Side-chain edits to a minibinder for asparaginyl-tRNA synthetase

A phenylalanine on one of the target's strands meets valine, methionine and phenylalanine side chains from our starting design, a 76-residue minibinder. The target is a gammaproteobacterial asparaginyl-tRNA synthetase, or possibly one domain of it. Every structure and binding effect discussed here is predicted by computation, not measured.

Target sequence: MSVVPVADVLQGRVAVDSEVTVRGWVRTRRDSKAGFSFLAVYDGSCFDPVQAVINNSLPNYNQEVLRLTTGCSVIVTGKVVLLRVRVKALRSRRPAWK

Starting binder: QRNYLWIQSAEISISVEKETIENPEEVEQDDEYFVLQRVLLQDDGKWYRFFIVAVFEDDGETAQVVAAMRKRAKHQ

Backbone model:
Amino acid sequence: MSVVPVADVLQGRVAVDSEVTVRGWVRTRRDSKAGFSFLAVYDGSCFDPVQAVINNSLPNYNQEVLRLTTGCSVIVTGKVVLLRVRVKALRSRRPAWK
Amino acid sequence: QRNYLWIQSAEISISVEKETIENPEEVEQDDEYFVLQRVLLQDDGKWYRFFIVAVFEDDGETAQVVAAMRKRAKHQ
Repeated sequence: MSVVPVADVLQGRVAVDSEVTVRGWVRTRRDSKAGFSFLAVYDGSCFDPVQAVINNSLPNYNQEVLRLTTGCSVIVTGKVVLLRVRVKALRSRRPAWK
Repeated sequence: QRNYLWIQSAEISISVEKETIENPEEVEQDDEYFVLQRVLLQDDGKWYRFFIVAVFEDDGETAQVVAAMRKRAKHQ
């Protein structure tokens, strides 16, 4: 486990599936009705934040994650997910998607 | 200071991810993130609700899966 800059995660300098720690500040937090939170974390190493995807199974989710607001300092430890399965959707997306 | 975890994908096959993205039963959008859900019968004979978090590329046809999980579900 190592502390790495946000830029290294975003630029692919960290091995996929490795566990890393990022230190920084919350830029945004958005919560889904399905029980996921999307936490944007920046540390000044680059312009773009890294996104942490957290589900409500995390211990103390309600007490810790849901209290985070812009500007809070955070230490996030998690697995790097940079390789994504590409899925080509063959049907038209309906305009009424939220 | 608090420690948080990136959500690991559960061991979920590419075919289940594709089925859930292409034929979702529920869709929620939050900015660029889509949370797509579908209930499917698995090879173990049990029903699961699958949750796929995806970001669609600018072409609107390619989805990048960011996270996946499942929960036991009741048969519909």

Each variant is made from the best design so far, the incumbent, and judged against it.

Problem. What is your verdict on Q8N: a help, a hindrance, or neither for predicted binding?

Solution. A help, and it becomes the incumbent. Gln8, in a binder loop, has no steady partner. Asn8 hydrogen bonds to the target's Ser57, rests against Leu58, and bonds to Asn55 through its own backbone. The shorter amide seems better placed for this target loop.

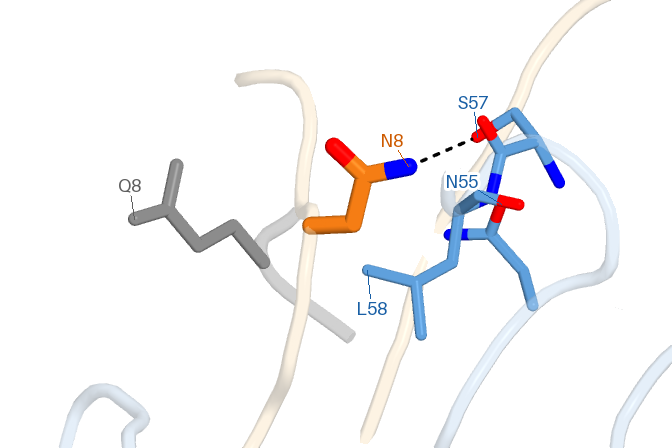
Q8N, with the old side chain in gray, the new in orange, and target Asn55, Ser57 and Leu58 in blue. Dashes in these pictures mark polar contacts in a single prediction; a bond that most other predictions lack is treated as absent in the text.

Problem. How would you characterise the impact of N3P on the modelled bound state?

Solution. It is greatly stabilised, and we keep the edit. The binder's loop residue Asn3 touches target Val9 and Val80 and hydrogen bonds to the Val9 backbone. Pro3 gives up that bond and lies against Val9 and Leu10 of the target's helix. A rigid, nonpolar ring plausibly suits this greasy patch.

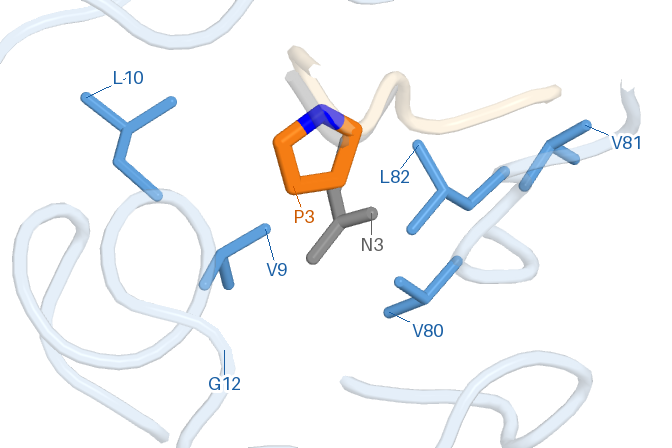
N3P beside target Val9, Leu10 and Val80.

Problem. Is the W6A variant predicted to bind better than the incumbent, worse, or the same?

Solution. Better, so it takes over. In the binder's first strand, Ala6 loses the tryptophan's contact with target Val81 but retains the backbone pairing with Lys79. Nearby, binder Asn8 gains hydrogen bonding to target Asn55. Removing bulk may let the strands settle together.

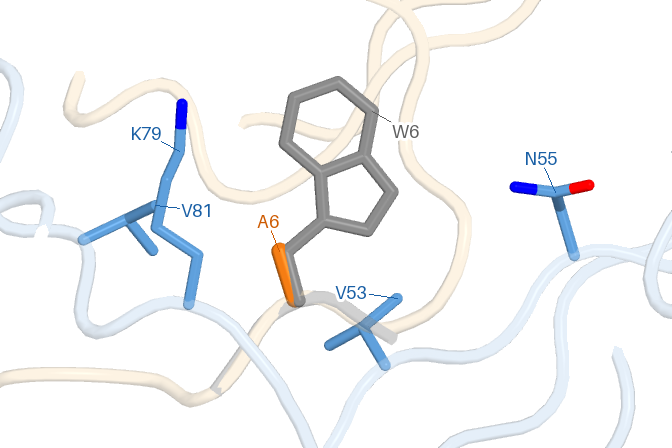
W6A among target Val53, Asn55, Lys79 and Val81.

Problem. What does N8E do to the computed interaction?

Solution. Nothing notable, and Asn8 stays. Glu8 preserves the backbone bond to target Asn55 and the contact with Leu58, while its side chain bonds to Ser57 in place of Asn55. One polar arrangement apparently substitutes for another.

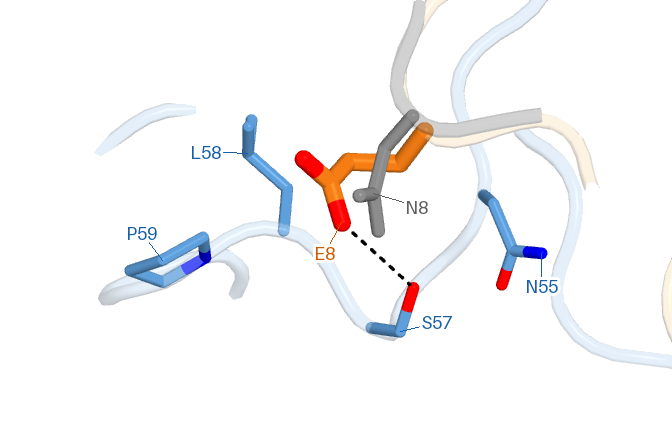
N8E with target Asn55, Ser57 and Leu58.

Problem. Would the K18R variant be a stronger or a weaker candidate?

Solution. Neither; it is predicted to be equivalent, and we retain Lys18. From the binder's helix, either residue leans on target Val85 and hydrogen bonds to the Arg86 backbone. Both are long and positively charged, and they seem to do the same job.

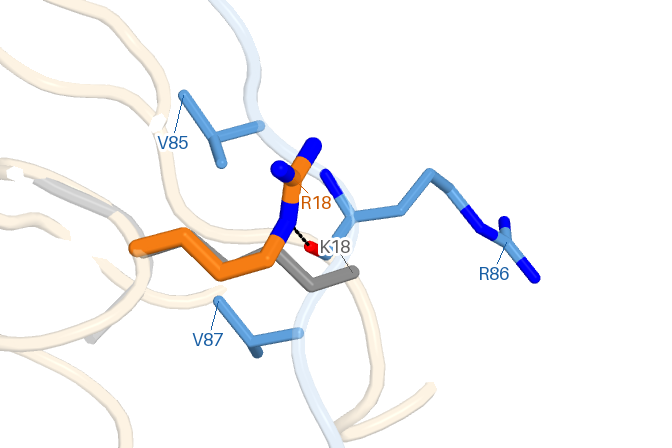
K18R near target Val85, Arg86 and Val87.

Problem. With E17I, does the binder become less sticky toward the target?

Solution. No, it is predicted to become stickier, and the edit is carried forward. This binder helix position only grazes target Leu83 and Val85, before and after, so the contacts do not explain the gain. Removing a charge near nonpolar side chains is one possible reason.

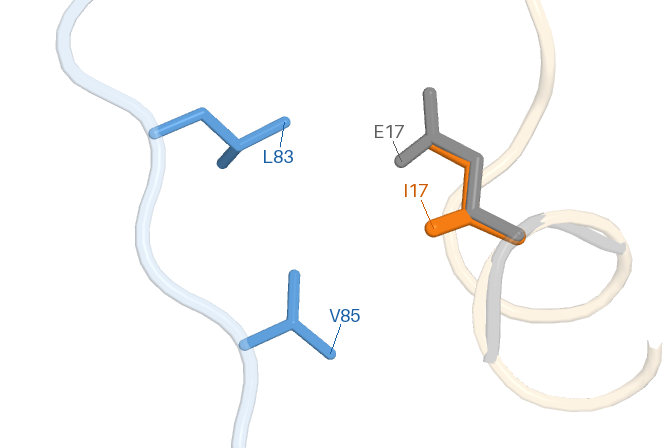
E17I near target Leu83 and Val85.

Problem. Is N8G a help, a hindrance, or neither for predicted binding?

Solution. A severe hindrance, so the incumbent stands. Gly8 still bonds to target Asn55 through its backbone, but the side-chain bond to Asn55 and the packing against Leu58 disappear. Glycine may also leave the binder's loop too flexible.

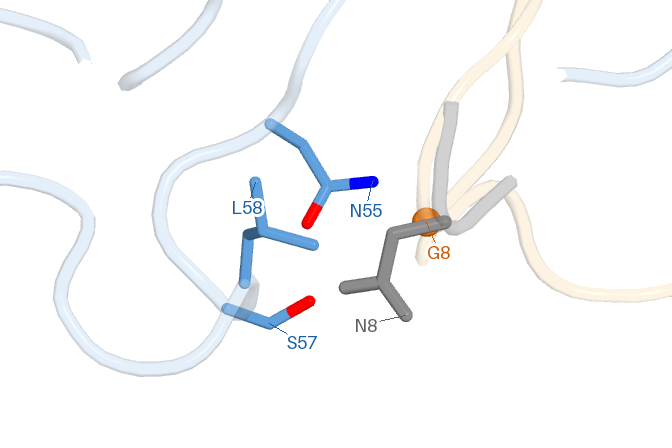
N8G with target Asn55, Ser57 and Leu58.

Problem. How does Y4L affect the modelled bound state?

Solution. It is strongly destabilised, and Tyr4 stays. Like tyrosine, Leu4 in the binder's first strand touches target Gln51 and pairs with the Val81 backbone. The losses lie further along: binder Ile7 leaves target Ala52, and binder Asn8 loses a bond to target Asn55. Perhaps the tyrosine helps seat the whole strand.

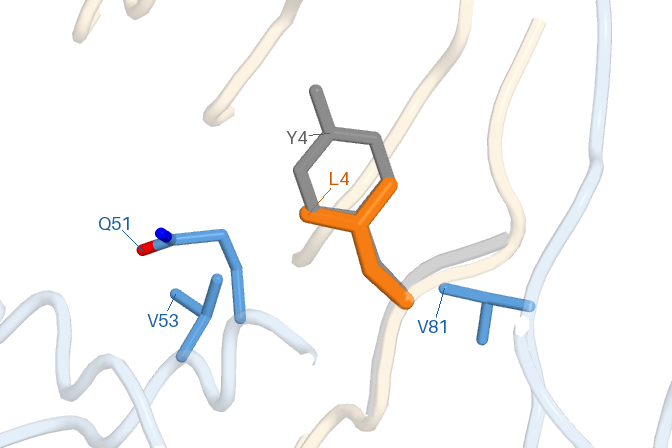
Y4L beside target Gln51, Val53 and Val81.

Problem. For predicted binding, is K71Q better than the incumbent, worse, or the same?

Solution. Worse, and we set it aside. Lys71, on the binder's last strand, hydrogen bonds to Asn56 in a target loop, whereas Gln71 hardly reaches it. The lysine's length or charge probably sustains that link.

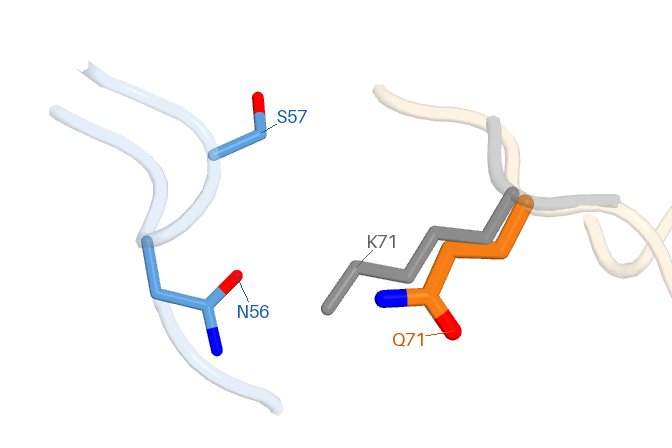
K71Q near target Asn56 and Ser57.

Problem. Can you say what Y4I does to the computed interaction?

Solution. It loosens it considerably, so the incumbent holds. Ile4 keeps the tyrosine's contact with target Gln51 and its pairing with Val81, and even adds packing against Val81. Yet binder Ile7 again loses target Ala52, and binder Asn8 a bond to target Asn55. A branched aliphatic side chain seems a poor substitute for tyrosine, though we cannot tell whether the ring or the hydroxyl matters more.

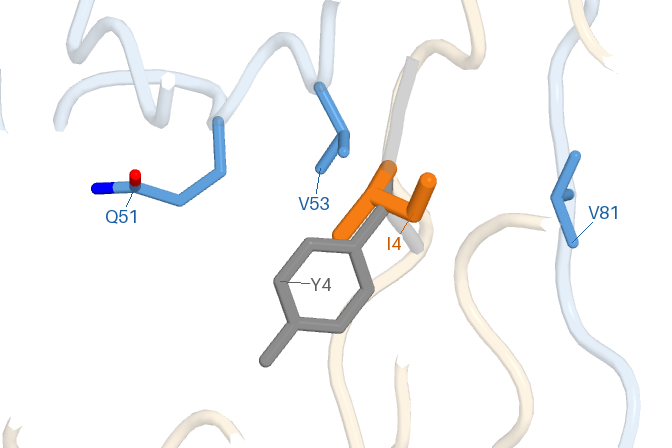
Y4I beside target Gln51, Val53 and Val81.

Problem. Would A6F make a stronger or a weaker candidate?

Solution. Much weaker, by prediction, and Ala6 remains. Phe6 retains the backbone pairing with target Lys79 and adds contact with target Val53, but binder Asn8 loses a bond to target Asn55. Since tryptophan also ranks below alanine, a large ring here likely disturbs the neighbouring fit.

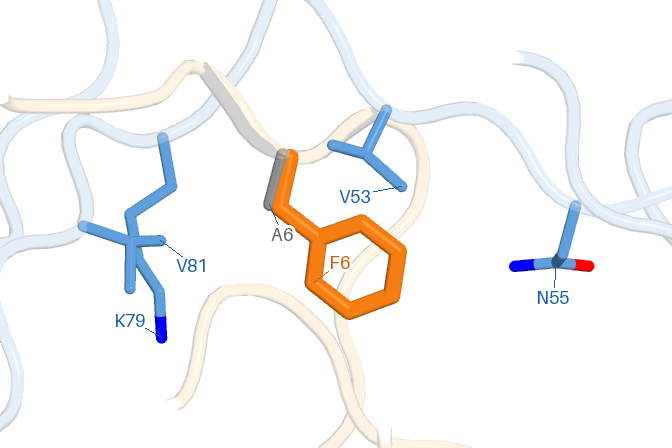
A6F among target Val53, Asn55, Lys79 and Val81.

Problem. Does N8Y leave the binder less sticky toward the target?

Solution. Yes, far less sticky in the model, and we keep Asn8. Tyr8 spreads across target Asn55, Ser57, Leu58 and Pro59 and holds the backbone bond, but lacks the asparagine's side-chain bond to Asn55. Binder Ile7 and Lys71 lose their links to target Ala52 and Asn56, respectively. The ring appears to gain surface at its neighbours' expense.

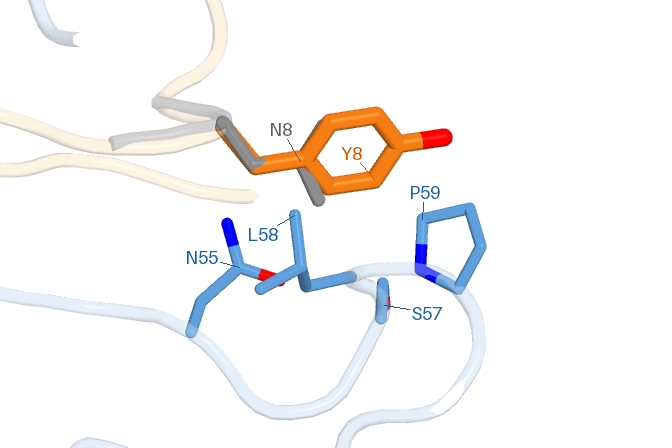
N8Y with target Asn55, Ser57, Leu58 and Pro59.

Problem. What is your verdict on M69R for predicted binding: help, hindrance, or neither?

Solution. A major hindrance, and it is dropped. Met69, on the binder's last strand, nestles against target Gly35, Asn55 and Phe36, the phenylalanine we began with. Arg69 still touches Phe36 and Asn55 and bonds to the target's Ala34 backbone. Meanwhile, binder Lys71 loses target Asn56, and binder Asn8 shifts its side-chain bonding from target Asn55 to Ser57. A charged group may sit poorly beside this aromatic surface.

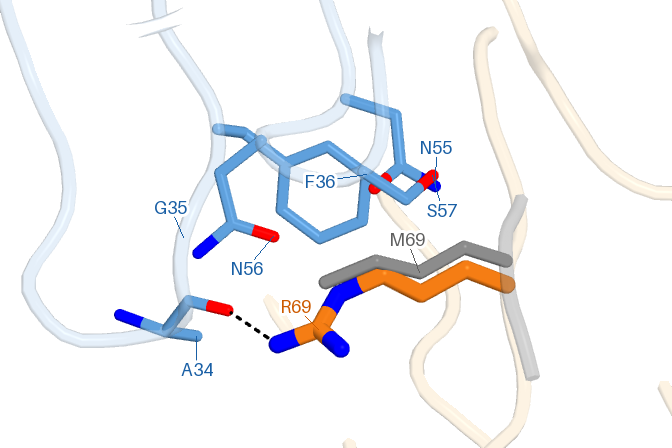
M69R near target Ala34, Gly35, Phe36 and Asn55.

Problem. How would you describe the effect of I21V on the modelled bound state?

Solution. It is destabilised, so Ile21 stays. Both residues reach from the binder's helix to target Val87, but valine is a carbon smaller and presumably covers it less well. The bond from binder Lys71 to target Asn56 also goes, so the cause may not be purely local.

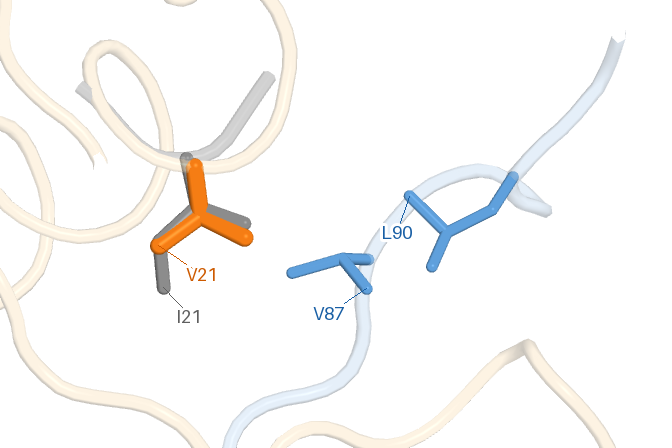
I21V near target Val87 and Leu90.

Problem. Should we expect the L5F variant to bind better than the incumbent, worse, or the same?

Solution. Far worse, says the prediction, and Leu5 is retained. In the binder's first strand, leucine fits among target Val22, Val50, Ala52 and Val80. Phe5 keeps the backbone pairing with target Gln51 and Val53 and extends to Val20 and the stretch from Val76 to Lys79. However, binder Pro3 loses target Val9, and binder Ile7 loses target Ala52. The ring probably overfills the pocket.

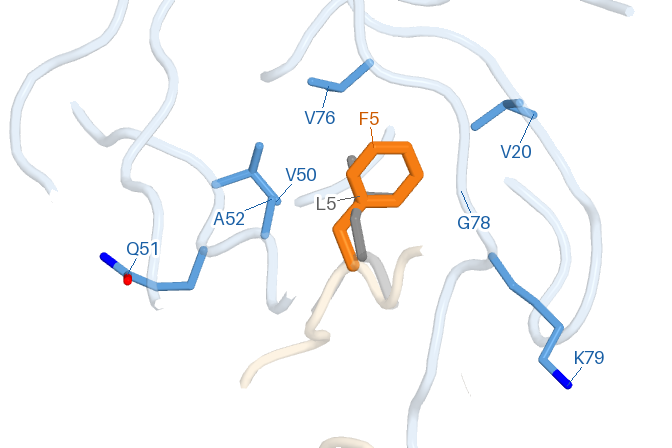
L5F among target Val20, Val50, Ala52 and Val76.

Problem. What does A67T do to the computed interaction?

Solution. It tightens it, and the edit is kept. On the binder's last strand, Ala67 touches target Val53, while Thr67 reaches Phe36 as well. Threonine's small, branched side chain suits strands and plausibly fills a gap beside the ring.

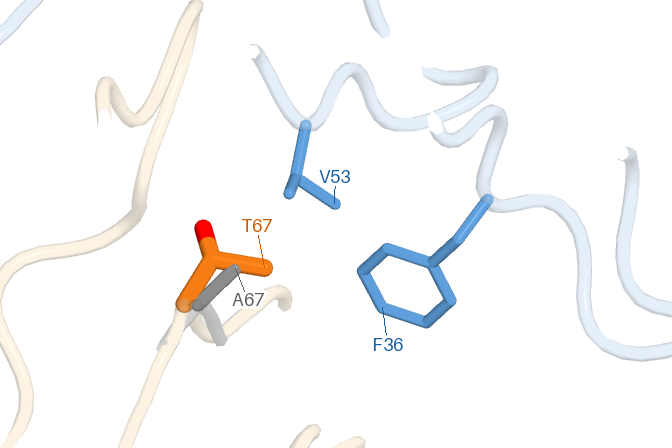
A67T beside target Phe36 and Val53.

The best design overall carries N3P+W6A+Q8N+E17I+A67T. It ranks far above the start for predicted binding, and its interface is modelled with confidence.

Final binder: QRPYLAINSAEISISVIKETIENPEEVEQDDEYFVLQRVLLQDDGKWYRFFIVAVFEDDGETAQVVTAMRKRAKHQ

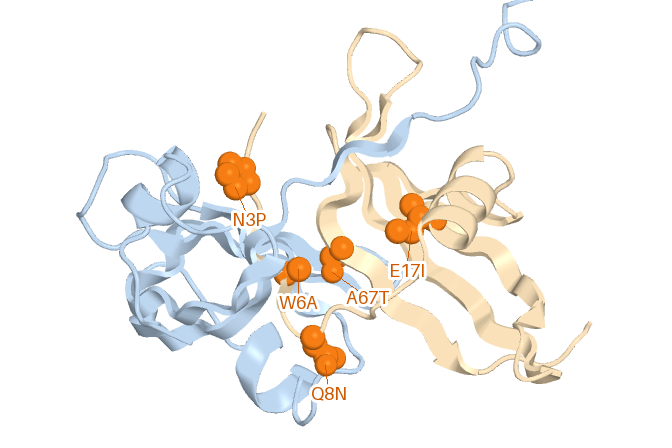
The final complex, with the target pale blue, the binder pale orange, and side chains that differ from the start as orange spheres.

So what does this target want? The predictions favor a binder whose first strand pairs with the backbone of target Gln51, Val53, Lys79 and Val81. Along that stretch of the binder, they prefer proline at position 3, tyrosine at 4, leucine in the pocket at 5 and a small alanine at 6. Position 8 does best with a polar side chain that hydrogen bonds to the target while touching its Leu58, as asparagine and glutamate do here and glutamine does not.

Around target Phe36, the predictions favor threonine at binder position 67 and methionine at 69, with lysine at 71 reaching target Asn56. On the binder's helix, they favor isoleucine at 17 and 21 and accept lysine or arginine at 18. They count against aromatic rings at 5, 6 and 8, glycine at 8, leucine or isoleucine at 4, arginine at 69, and the shorter valine at 21 and glutamine at 71. In these models, touching more of the target is no guarantee of a better fit.